Single-residue changes in an antibody Fv designed against a cupin type-2 domain-containing protein

The starting design was an antibody Fv whose heavy chain (HC) and light chain (LC) sat across a surface formed mostly by loops of the target, a cupin type-2 domain-containing protein. All structures and binding outcomes described here were computed, and none was measured experimentally.

Target: MPPAKINLAEKLNQFTEHWSPKIIAPYEDYQFKLAKLKGEFVWHSHPESDEAFLVLDGVLRLDFRDGSVSVGQGEMLVVPKGVEHKPSAEFPCQVMVLVRAGTVNTGNAPVSELTSDPTASI

Starting design: VH: QVQLVQSGAEVKKPGSSVKVSCKASGYTSSHIPVHWVRQAPGQGLEWMGEILPAFGLTDYNQRFKGRVTITADESTSTAYMELSSLRSEDTAVYYCARGDGTVADVLSIWGQGTLVTVSS VL: DIVMTQTPLSLSVTPGQPASISCRSSQSLLSFLGKNSLHWYLQKPGQSPQLLIYEASNRFSGVPDRFSGSGSGTDFTLKISRVEAEDVGVYYCMQSYHIRYTFGQGTKLEIK

Computed backbone of the complex, before any changes:
């Protein structure tokens, strides 16, 4: 039996939350997640994981303390572990994220407000 | 089903502020935005802004920049819109609205509206 | 901001006859994944707005099949195949392609 194919557009139609990454597949000790992004998020970092963003639709802006990068459809960027960044999107943006299992989307941000469930899967 | 219940009508003087509440009943996700939309008498709908309750993340219509503040209290499932420095043209019905979880980025659930009257 | 322009602004229809409302956006609302972020609402007299059509052509739950939406990119149409008395009100298109939503001016539908 071959492994099941994952259709990203179909998975994206299964949730409506923003800034709430959903696990779609494991990859060793990493997980592929889908997320819907709009507006500005918070400054944060992930001290124990690199974080890859692959933009499926729209444009993701990543602000760093020393500059900004815009990542468009079909492009990707890897934020190294420990690097502080602030994601934003002027237009609703749909991304795939690759990050170690258990990573919280707000990382080590000083705000201890609600974060998305890092174990949420679809 | 989720229902949005807003605070009651208010009469205000020019220069004052108003704070309208919007309480959700039923299952709601804090990762679905709550929007505010207003409608002046005999006029169309005007989007004022939104909040994503989980993180307090807001975005505002630039027309209201500096006068509108949207907040949320997750412990009570309540969002608030405060409009300051009121003028007579701010007389309107103020709605809160959100998605119901089935379709992203639509306003499928609306509050009953709150009439705010600004008069001398 | 994305400007949404509706035509006509007012429409008077004999019961049982069709109605058609046009909405044009100042820029394309079509995503690379093929979604048009254009939605139609009805506000009946004295009521809050209600969602009719989402993503250009999908009827929302509970909406009668006499309502249909079409179009893509910048040009969109709402059609009512046979207007009924309960259809009176103001129809709005709205875009959610940008994080800051905008509505059309509204189209008032009345019965002759």
């Amino acid at each position: 039996m071959p492994p099941a194919k994952i259709n990203l557009a179909e998975k994206l139609n299964q949730f409506t939350e923003h800034w709430s990454p959903k696990i779609i597949a494991p990859y060793e000790d990493y997980q592929f997640k889908l997320a819907k992004l709009k507006g500005e998020f918070v400054w944060h970092s992930h001290p124990e994981s690199d974080e890859a963003f692959l933009v499926l639709d729209g444009v993701l802006r990543l602000d760093f303390r020393d500059g900004s990068v815009s990542v468009g459809q079909g492009e990707m960027l890897v934020v190294p572990k420990g690097v502080e960044h602030k994601p934003s999107a002027e237009f609703p943006c749909q991304v795939m994220v690759l990050v170690r299992a258990g990573t919280v989307n707000t990382g080590n941000a000083p705000v201890s407000e609600l974060t998305s469930d890092p174990t949420a899967s679809i | 089903q989720v229902q949005l219940v807003q605070s009651g009508a208010e009469v205000k003087k020019p220069g004052s502020s108003v704070k309208v509440s919007c309480k959700a009943s039923g299952y709601t996700s804090s990762h679905i935005p709550v929007h505010w939309v207003r409608q002046a008498p005999g006029q169309g709908l005007e989007w004022m802004g939104e909040i994503l309750p989980a993180f307090g993340l807001t975005d505002y219509n630039q027309r209201f920049k500096g006068r509108v503040t949207i907040t949320a209290d997750e412990s009570t499932s309540t969002a608030y819109m405060e409009l300051s420095s009121l003028r007579s043209e701010d007389t309107a019905v103020y709605y809160c609205a959100r998605g119901d979880g089935t379709v992203a980025d639509v306003l499928s659930i609306w509050g009953q509206g709150t009439l705010v009257t600004v008069s001398s | 901001d994305i400007v949404m322009t509706q035509t006509p602004l007012s429409l008077s229809v004999t019961p049982g006859q069709p109605a058609s409302i046009s909405c044009r956006s100042s820029q394309s609302l079509l995503s690379f994944l093929g979604k048009n972020s254009l939605h139609w609402y009805l506000q009946k007299p004295g009521q809050s707005p209600q969602l009719l059509i989402y993503e250009a052509s999908n009827r929302f739950s509970g909406v009668p099949d006499r309502f249909s939406g079409s179009g893509s990119g910048t040009d969109f149409t709402l059609k009512i195949s046979r207007v009924e008395a309960e259809d009176v009100g103001v129809y709005y298109c709205m875009q959610s392609y940008h994080i800051r939503y905008t509505f059309g001016q509204g189209t008032k539908l009345e019965i002759k």

Residues are numbered sequentially along each chain, not by an antibody scheme. Binder residues carry HC or LC, and all others belong to the target.

The HC loops lay against target Thr16 to Ser20 and reached Phe41. Target Lys38 formed salt bridges with HC Glu50 and HC Asp105 and a hydrogen bond with LC Tyr101. CDR-L3 rested on target Glu90 and Phe91, while CDR-L1 met Asp57 and Gln73.

1. With valine in place of LC Leu33, predicted affinity fell below that of the starting design. The CDR-L1 leucine had rested against target Asp57, and the candidate could not be placed reliably. Valine is shorter and branches nearer the backbone, so it may have lacked the necessary reach.

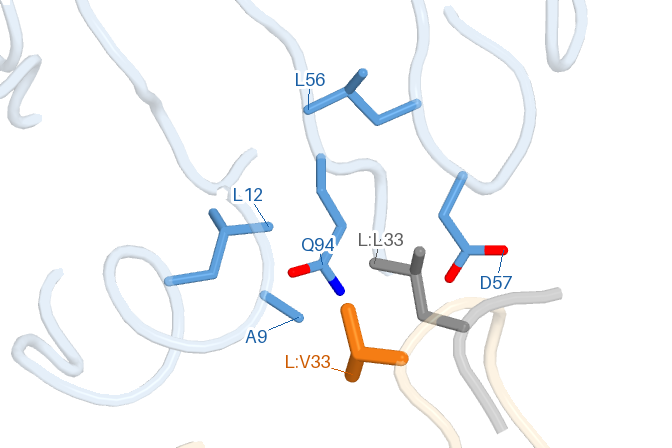
Valine (orange) in place of LC Leu33 (gray), with target residues including Leu56 and Asp57 in blue. The close-ups each come from a single predicted structure, whose polar contacts are dashed; the text goes by what most predictions agree on, which may be fewer bonds.

2. Carrying alanine in place of HC Glu50, the binder was predicted to attach far less firmly. The CDR-H2 glutamate had formed a salt bridge with target Lys38, which alanine cannot do. No dependable binding position emerged, suggesting that the lysine needed this acidic partner even with HC Asp105 present.

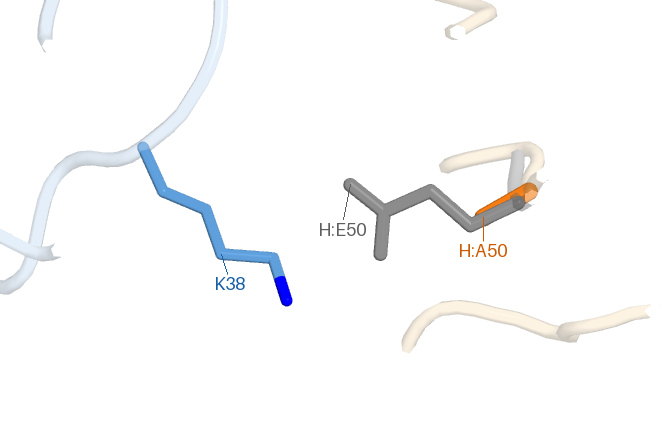
Alanine in place of HC Glu50, overlaid on the earlier design's pose, with target Lys38.

3. Leucine in place of HC Ala104 was judged a large setback for predicted binding. The CDR-H3 alanine had fitted against target Thr16, whereas the candidate's placement was uncertain. A space suited to a methyl group probably could not accommodate three more carbons.

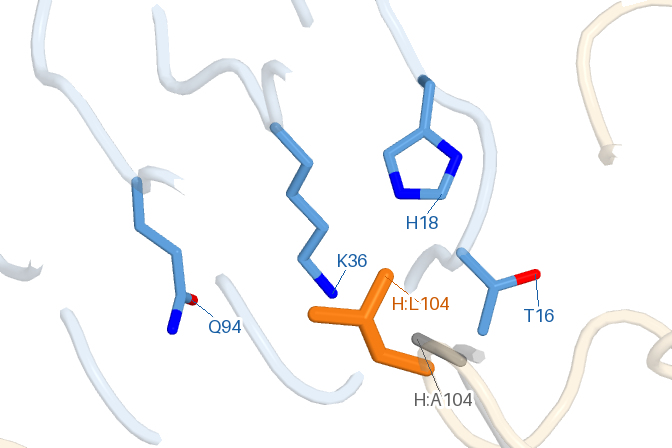
Leucine in place of HC Ala104, with target Thr16, His18, Lys36 and Gln94.

4. Checked in silico, tyrosine in place of LC Ser96 looked like a downgrade. The CDR-L3 serine had only grazed target Pro92, and the larger residue yielded no well-defined complex. The ring may have crowded the target or the neighbouring binder loops.

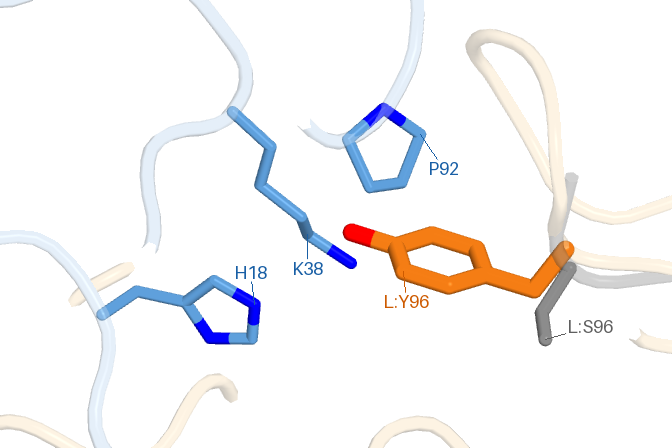
Tyrosine in place of LC Ser96, overlaid on the earlier design's pose, with target His18, Lys38 and Pro92.

5. Once glutamine stood in place of LC Ile99, the modelled interaction was weakened. The CDR-L3 isoleucine had nestled against target Lys38, Glu90 and Phe91, with a backbone-to-backbone hydrogen bond to Glu90. The candidate found no reliable fit, perhaps because a flexible, polar side chain supported this close packing poorly.

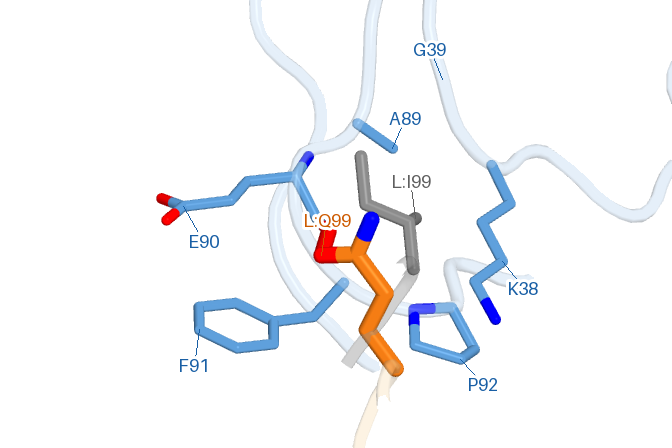
Glutamine in place of LC Ile99, with target residues including Lys38, Glu90 and Phe91.

6. With arginine in place of LC Phe32, predicted affinity rose above that of the starting design. This CDR-L1 position kept its backbone hydrogen bond to target Asp57 and its packing against Gln73. Arginine added a hydrogen bond to Gln73, which may have helped in this setting, and the change was carried forward.

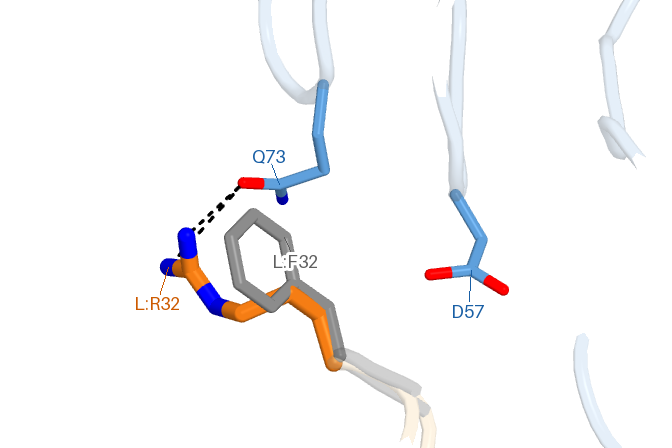
Arginine in place of LC Phe32, with target Asp57 and Gln73.

7. Carrying lysine in place of LC Ser31, the binder was expected to hold far less firmly than the best design so far. In that design the CDR-L1 serine only brushed target Asp57. Despite the nearby acid, lysine gave no trustworthy arrangement, possibly because there was little room for a long side chain.

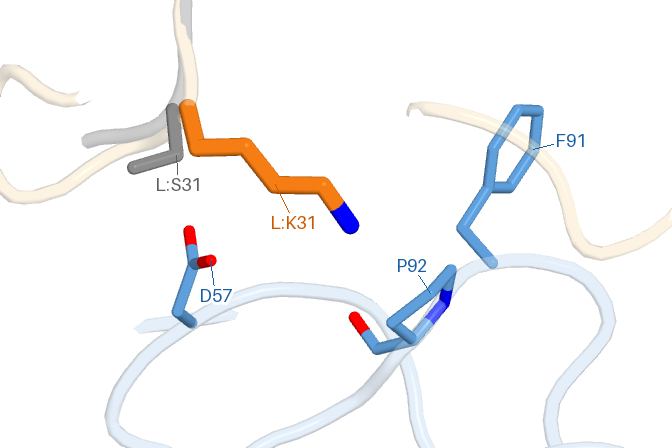
Lysine in place of LC Ser31, overlaid on the earlier design's pose, with target Asp57, Phe91 and Pro92.

8. Methionine in place of LC Ser31 counted as a loss for predicted binding. It packed against target Asp57, which serine had scarcely reached, so added contact was not sufficient. Together with the lysine result, this suggested a preference for a small residue.

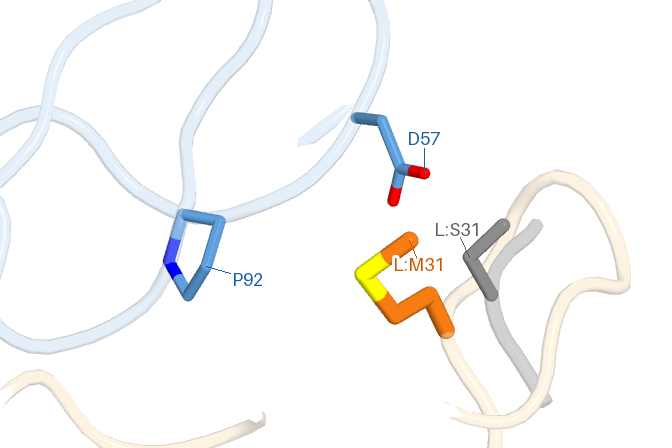
Methionine in place of LC Ser31, with target Asp57 and Pro92.

9. In the calculations, glycine in place of HC His31 appeared to be a severe downgrade. The CDR-H1 histidine had contacted target Glu17, Ser20 and Ser116 and hydrogen-bonded to the Leu114 backbone, while its own backbone paired with that of His18. The candidate had no settled position. Glycine probably both forfeited the side-chain contacts and loosened the loop.

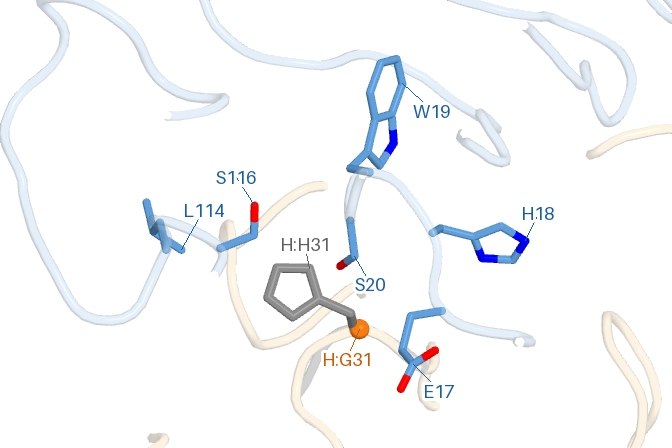
Glycine in place of HC His31, with target Glu17 to Ser20, Leu114 and Ser116.

10. Once threonine was put in place of LC Ile99, the predicted interaction was greatly undermined. No reliable complex remained in which to trace the former contacts with target Lys38, Glu90 and Phe91. Threonine branches like isoleucine but is smaller and polar, so this result, like that for glutamine, pointed to a need for hydrophobic bulk.

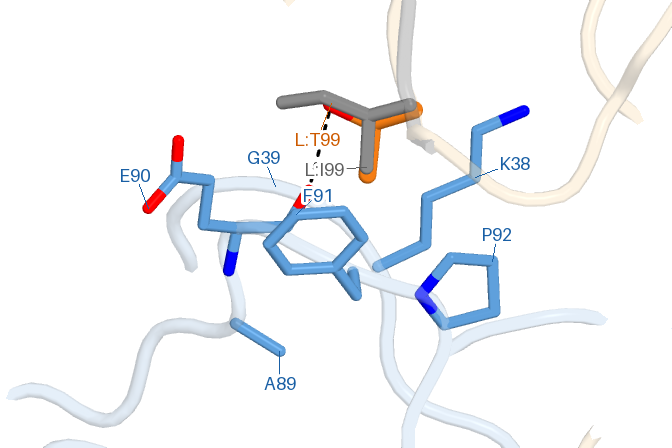
Threonine in place of LC Ile99, with target residues including Lys38, Glu90 and Phe91.

11. With tyrosine in place of HC Phe55, computed affinity climbed above that of the best design so far. The CDR-H2 ring still lay against target Trp19, Phe41 and Thr106, and now touched Thr115. New hydrogen bonds to Asn105 and the Trp19 backbone suggested that the hydroxyl suited the polar rim of this aromatic patch. LC Ile99 lost its contact with target Phe91, but the change was kept.

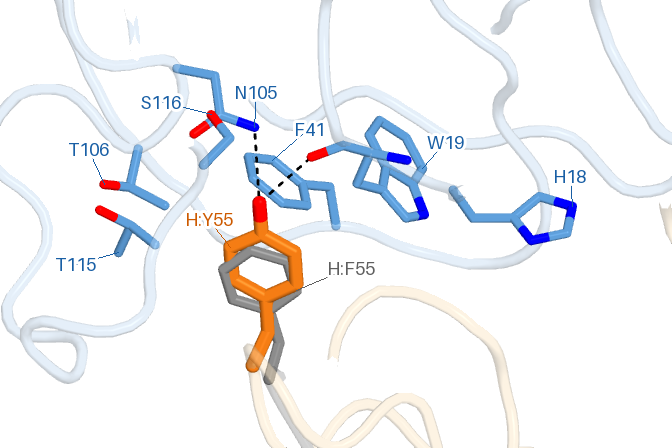
Tyrosine in place of HC Phe55, with target residues including Trp19, Phe41, Asn105 and Thr106.

12. Carrying tyrosine in place of HC Pro33, the binder was predicted to attach more firmly, and the change was retained. The CDR-H1 proline had contacted only target His18. Tyrosine also lay along Lys38 and hydrogen-bonded to its backbone, a plausible source of the gain. Elsewhere, HC Tyr55 gained a hydrogen bond to the target Ser116 backbone and HC Leu57 reached Trp19, while HC Ile32 parted from Glu17 and HC Leu52 from His18.

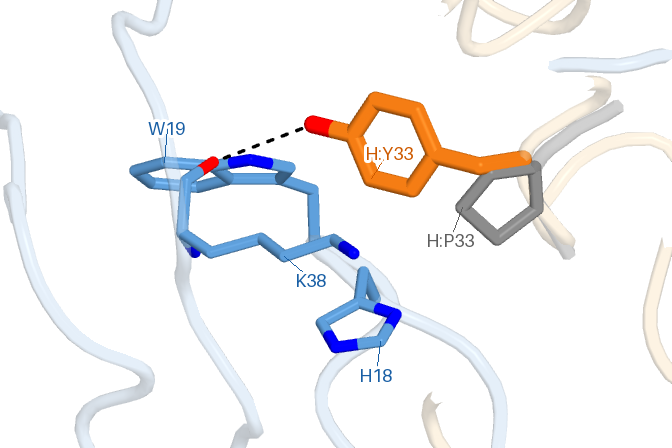
Tyrosine in place of HC Pro33, with target His18, Trp19 and Lys38.

13. Arginine in place of LC His98 was judged unfavorable for predicted binding. The CDR-L3 histidine had hydrogen-bonded to target Glu90 and packed against both Glu90 and Phe91. Arginine formed a salt bridge with Glu90 and kept the Phe91 contact, and HC Ile32 regained target Glu17. The compact ring's fit against Glu90 may have mattered more than charge pairing.

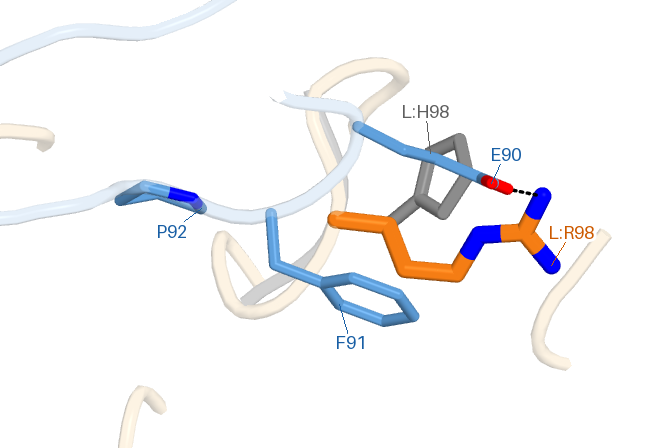
Arginine in place of LC His98, with target Glu90, Phe91 and Pro92.

14. Examined computationally, phenylalanine in place of LC Arg32, a return to the starting residue, made little difference. The hydrogen bond to target Gln73 disappeared, while packing there and the backbone bond to Asp57 persisted. LC Ser31 regained a hydrogen bond to Asp57, perhaps compensating. Arginine was kept, although its earlier advantage was not evident in this background.

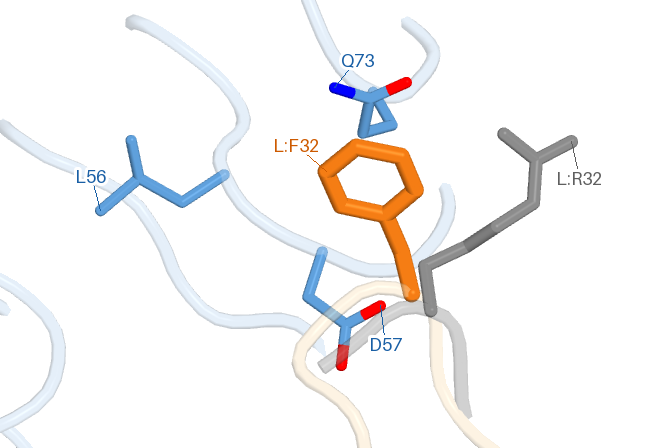
Phenylalanine in place of LC Arg32, with target Leu56, Asp57 and Gln73.

15. Once aspartate was introduced in place of HC Gly99, the modelled interaction was strengthened. The CDR-H3 glycine had made no consistent target contact, whereas aspartate touched Thr16 and hydrogen-bonded to it, as a short acceptor readily can. HC Ile32 also recovered its contact with target Glu17. These gains apparently outweighed a lost hydrogen bond between HC Asp105 and target His18, and the change was adopted.

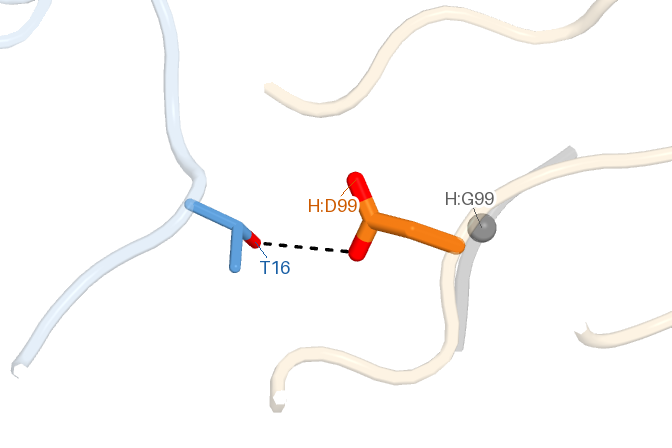
Aspartate in place of HC Gly99, with target Thr16.

16. With leucine in place of HC Ala54, predicted affinity dropped below that of the best design so far. The CDR-H2 alanine had lightly touched target Ser112 and Leu114, while leucine packed against Leu114 and Thr115. These contacts did not explain the decline, and alanine stayed.

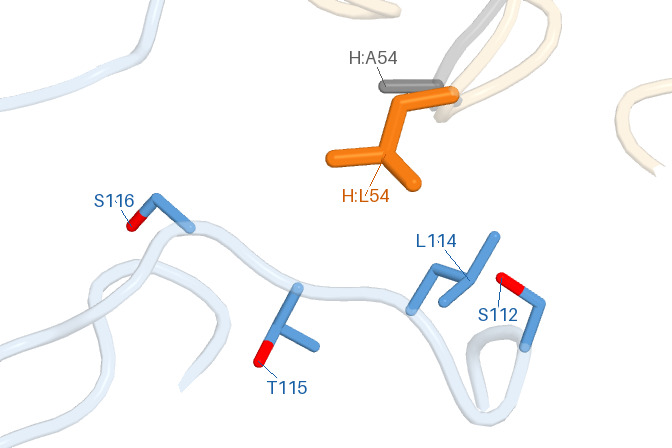
Leucine in place of HC Ala54, with target Ser112, Leu114, Thr115 and Ser116.

The best design overall was candidate 15, which combined LC Arg32 with HC Tyr33, HC Tyr55 and HC Asp99. It was predicted to bind far better than the starting design, and its interface was modelled with confidence.

Final design: VH: QVQLVQSGAEVKKPGSSVKVSCKASGYTSSHIYVHWVRQAPGQGLEWMGEILPAYGLTDYNQRFKGRVTITADESTSTAYMELSSLRSEDTAVYYCARDDGTVADVLSIWGQGTLVTVSS VL: DIVMTQTPLSLSVTPGQPASISCRSSQSLLSRLGKNSLHWYLQKPGQSPQLLIYEASNRFSGVPDRFSGSGSGTDFTLKISRVEAEDVGVYYCMQSYHIRYTFGQGTKLEIK

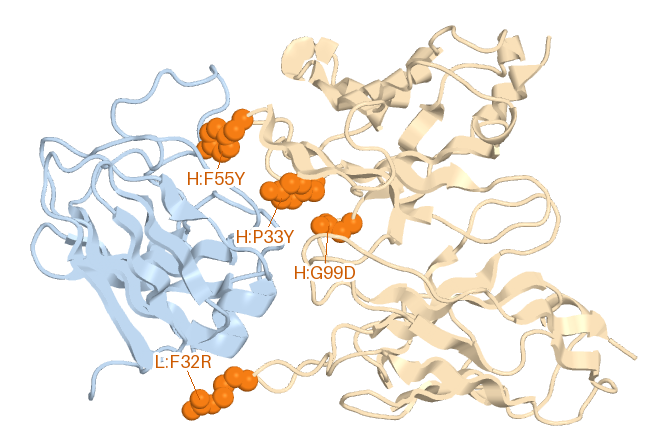
The whole final complex, with the target pale blue, the binder pale orange and side chains that differ from the start as orange spheres.

Taken together, the predictions favored a binder that surrounded target Lys38, with acids at HC 50 and HC 105 and hydrogen-bonding tyrosines at HC 33 and LC 101. Along target Thr16 to Ser20, they favored histidine at HC 31, aspartate at HC 99 and tyrosine at HC 55, whose ring and hydroxyl could serve aromatic and polar neighbours alike. Target Glu90 and Phe91 were best met by histidine at LC 98 and hydrophobic isoleucine at LC 99. LC 32, beside target Gln73, ultimately accepted either arginine or phenylalanine.

The predictions disfavored removing the HC 50 acid or the HC 31 side chain, shortening LC Leu33, putting arginine at LC 98 and making LC 99 polar. They also argued against bulky residues at HC 54, HC 104, LC 31 and LC 96. The favored changes each added a hydrogen bond to the target while preserving whatever packing that position already had.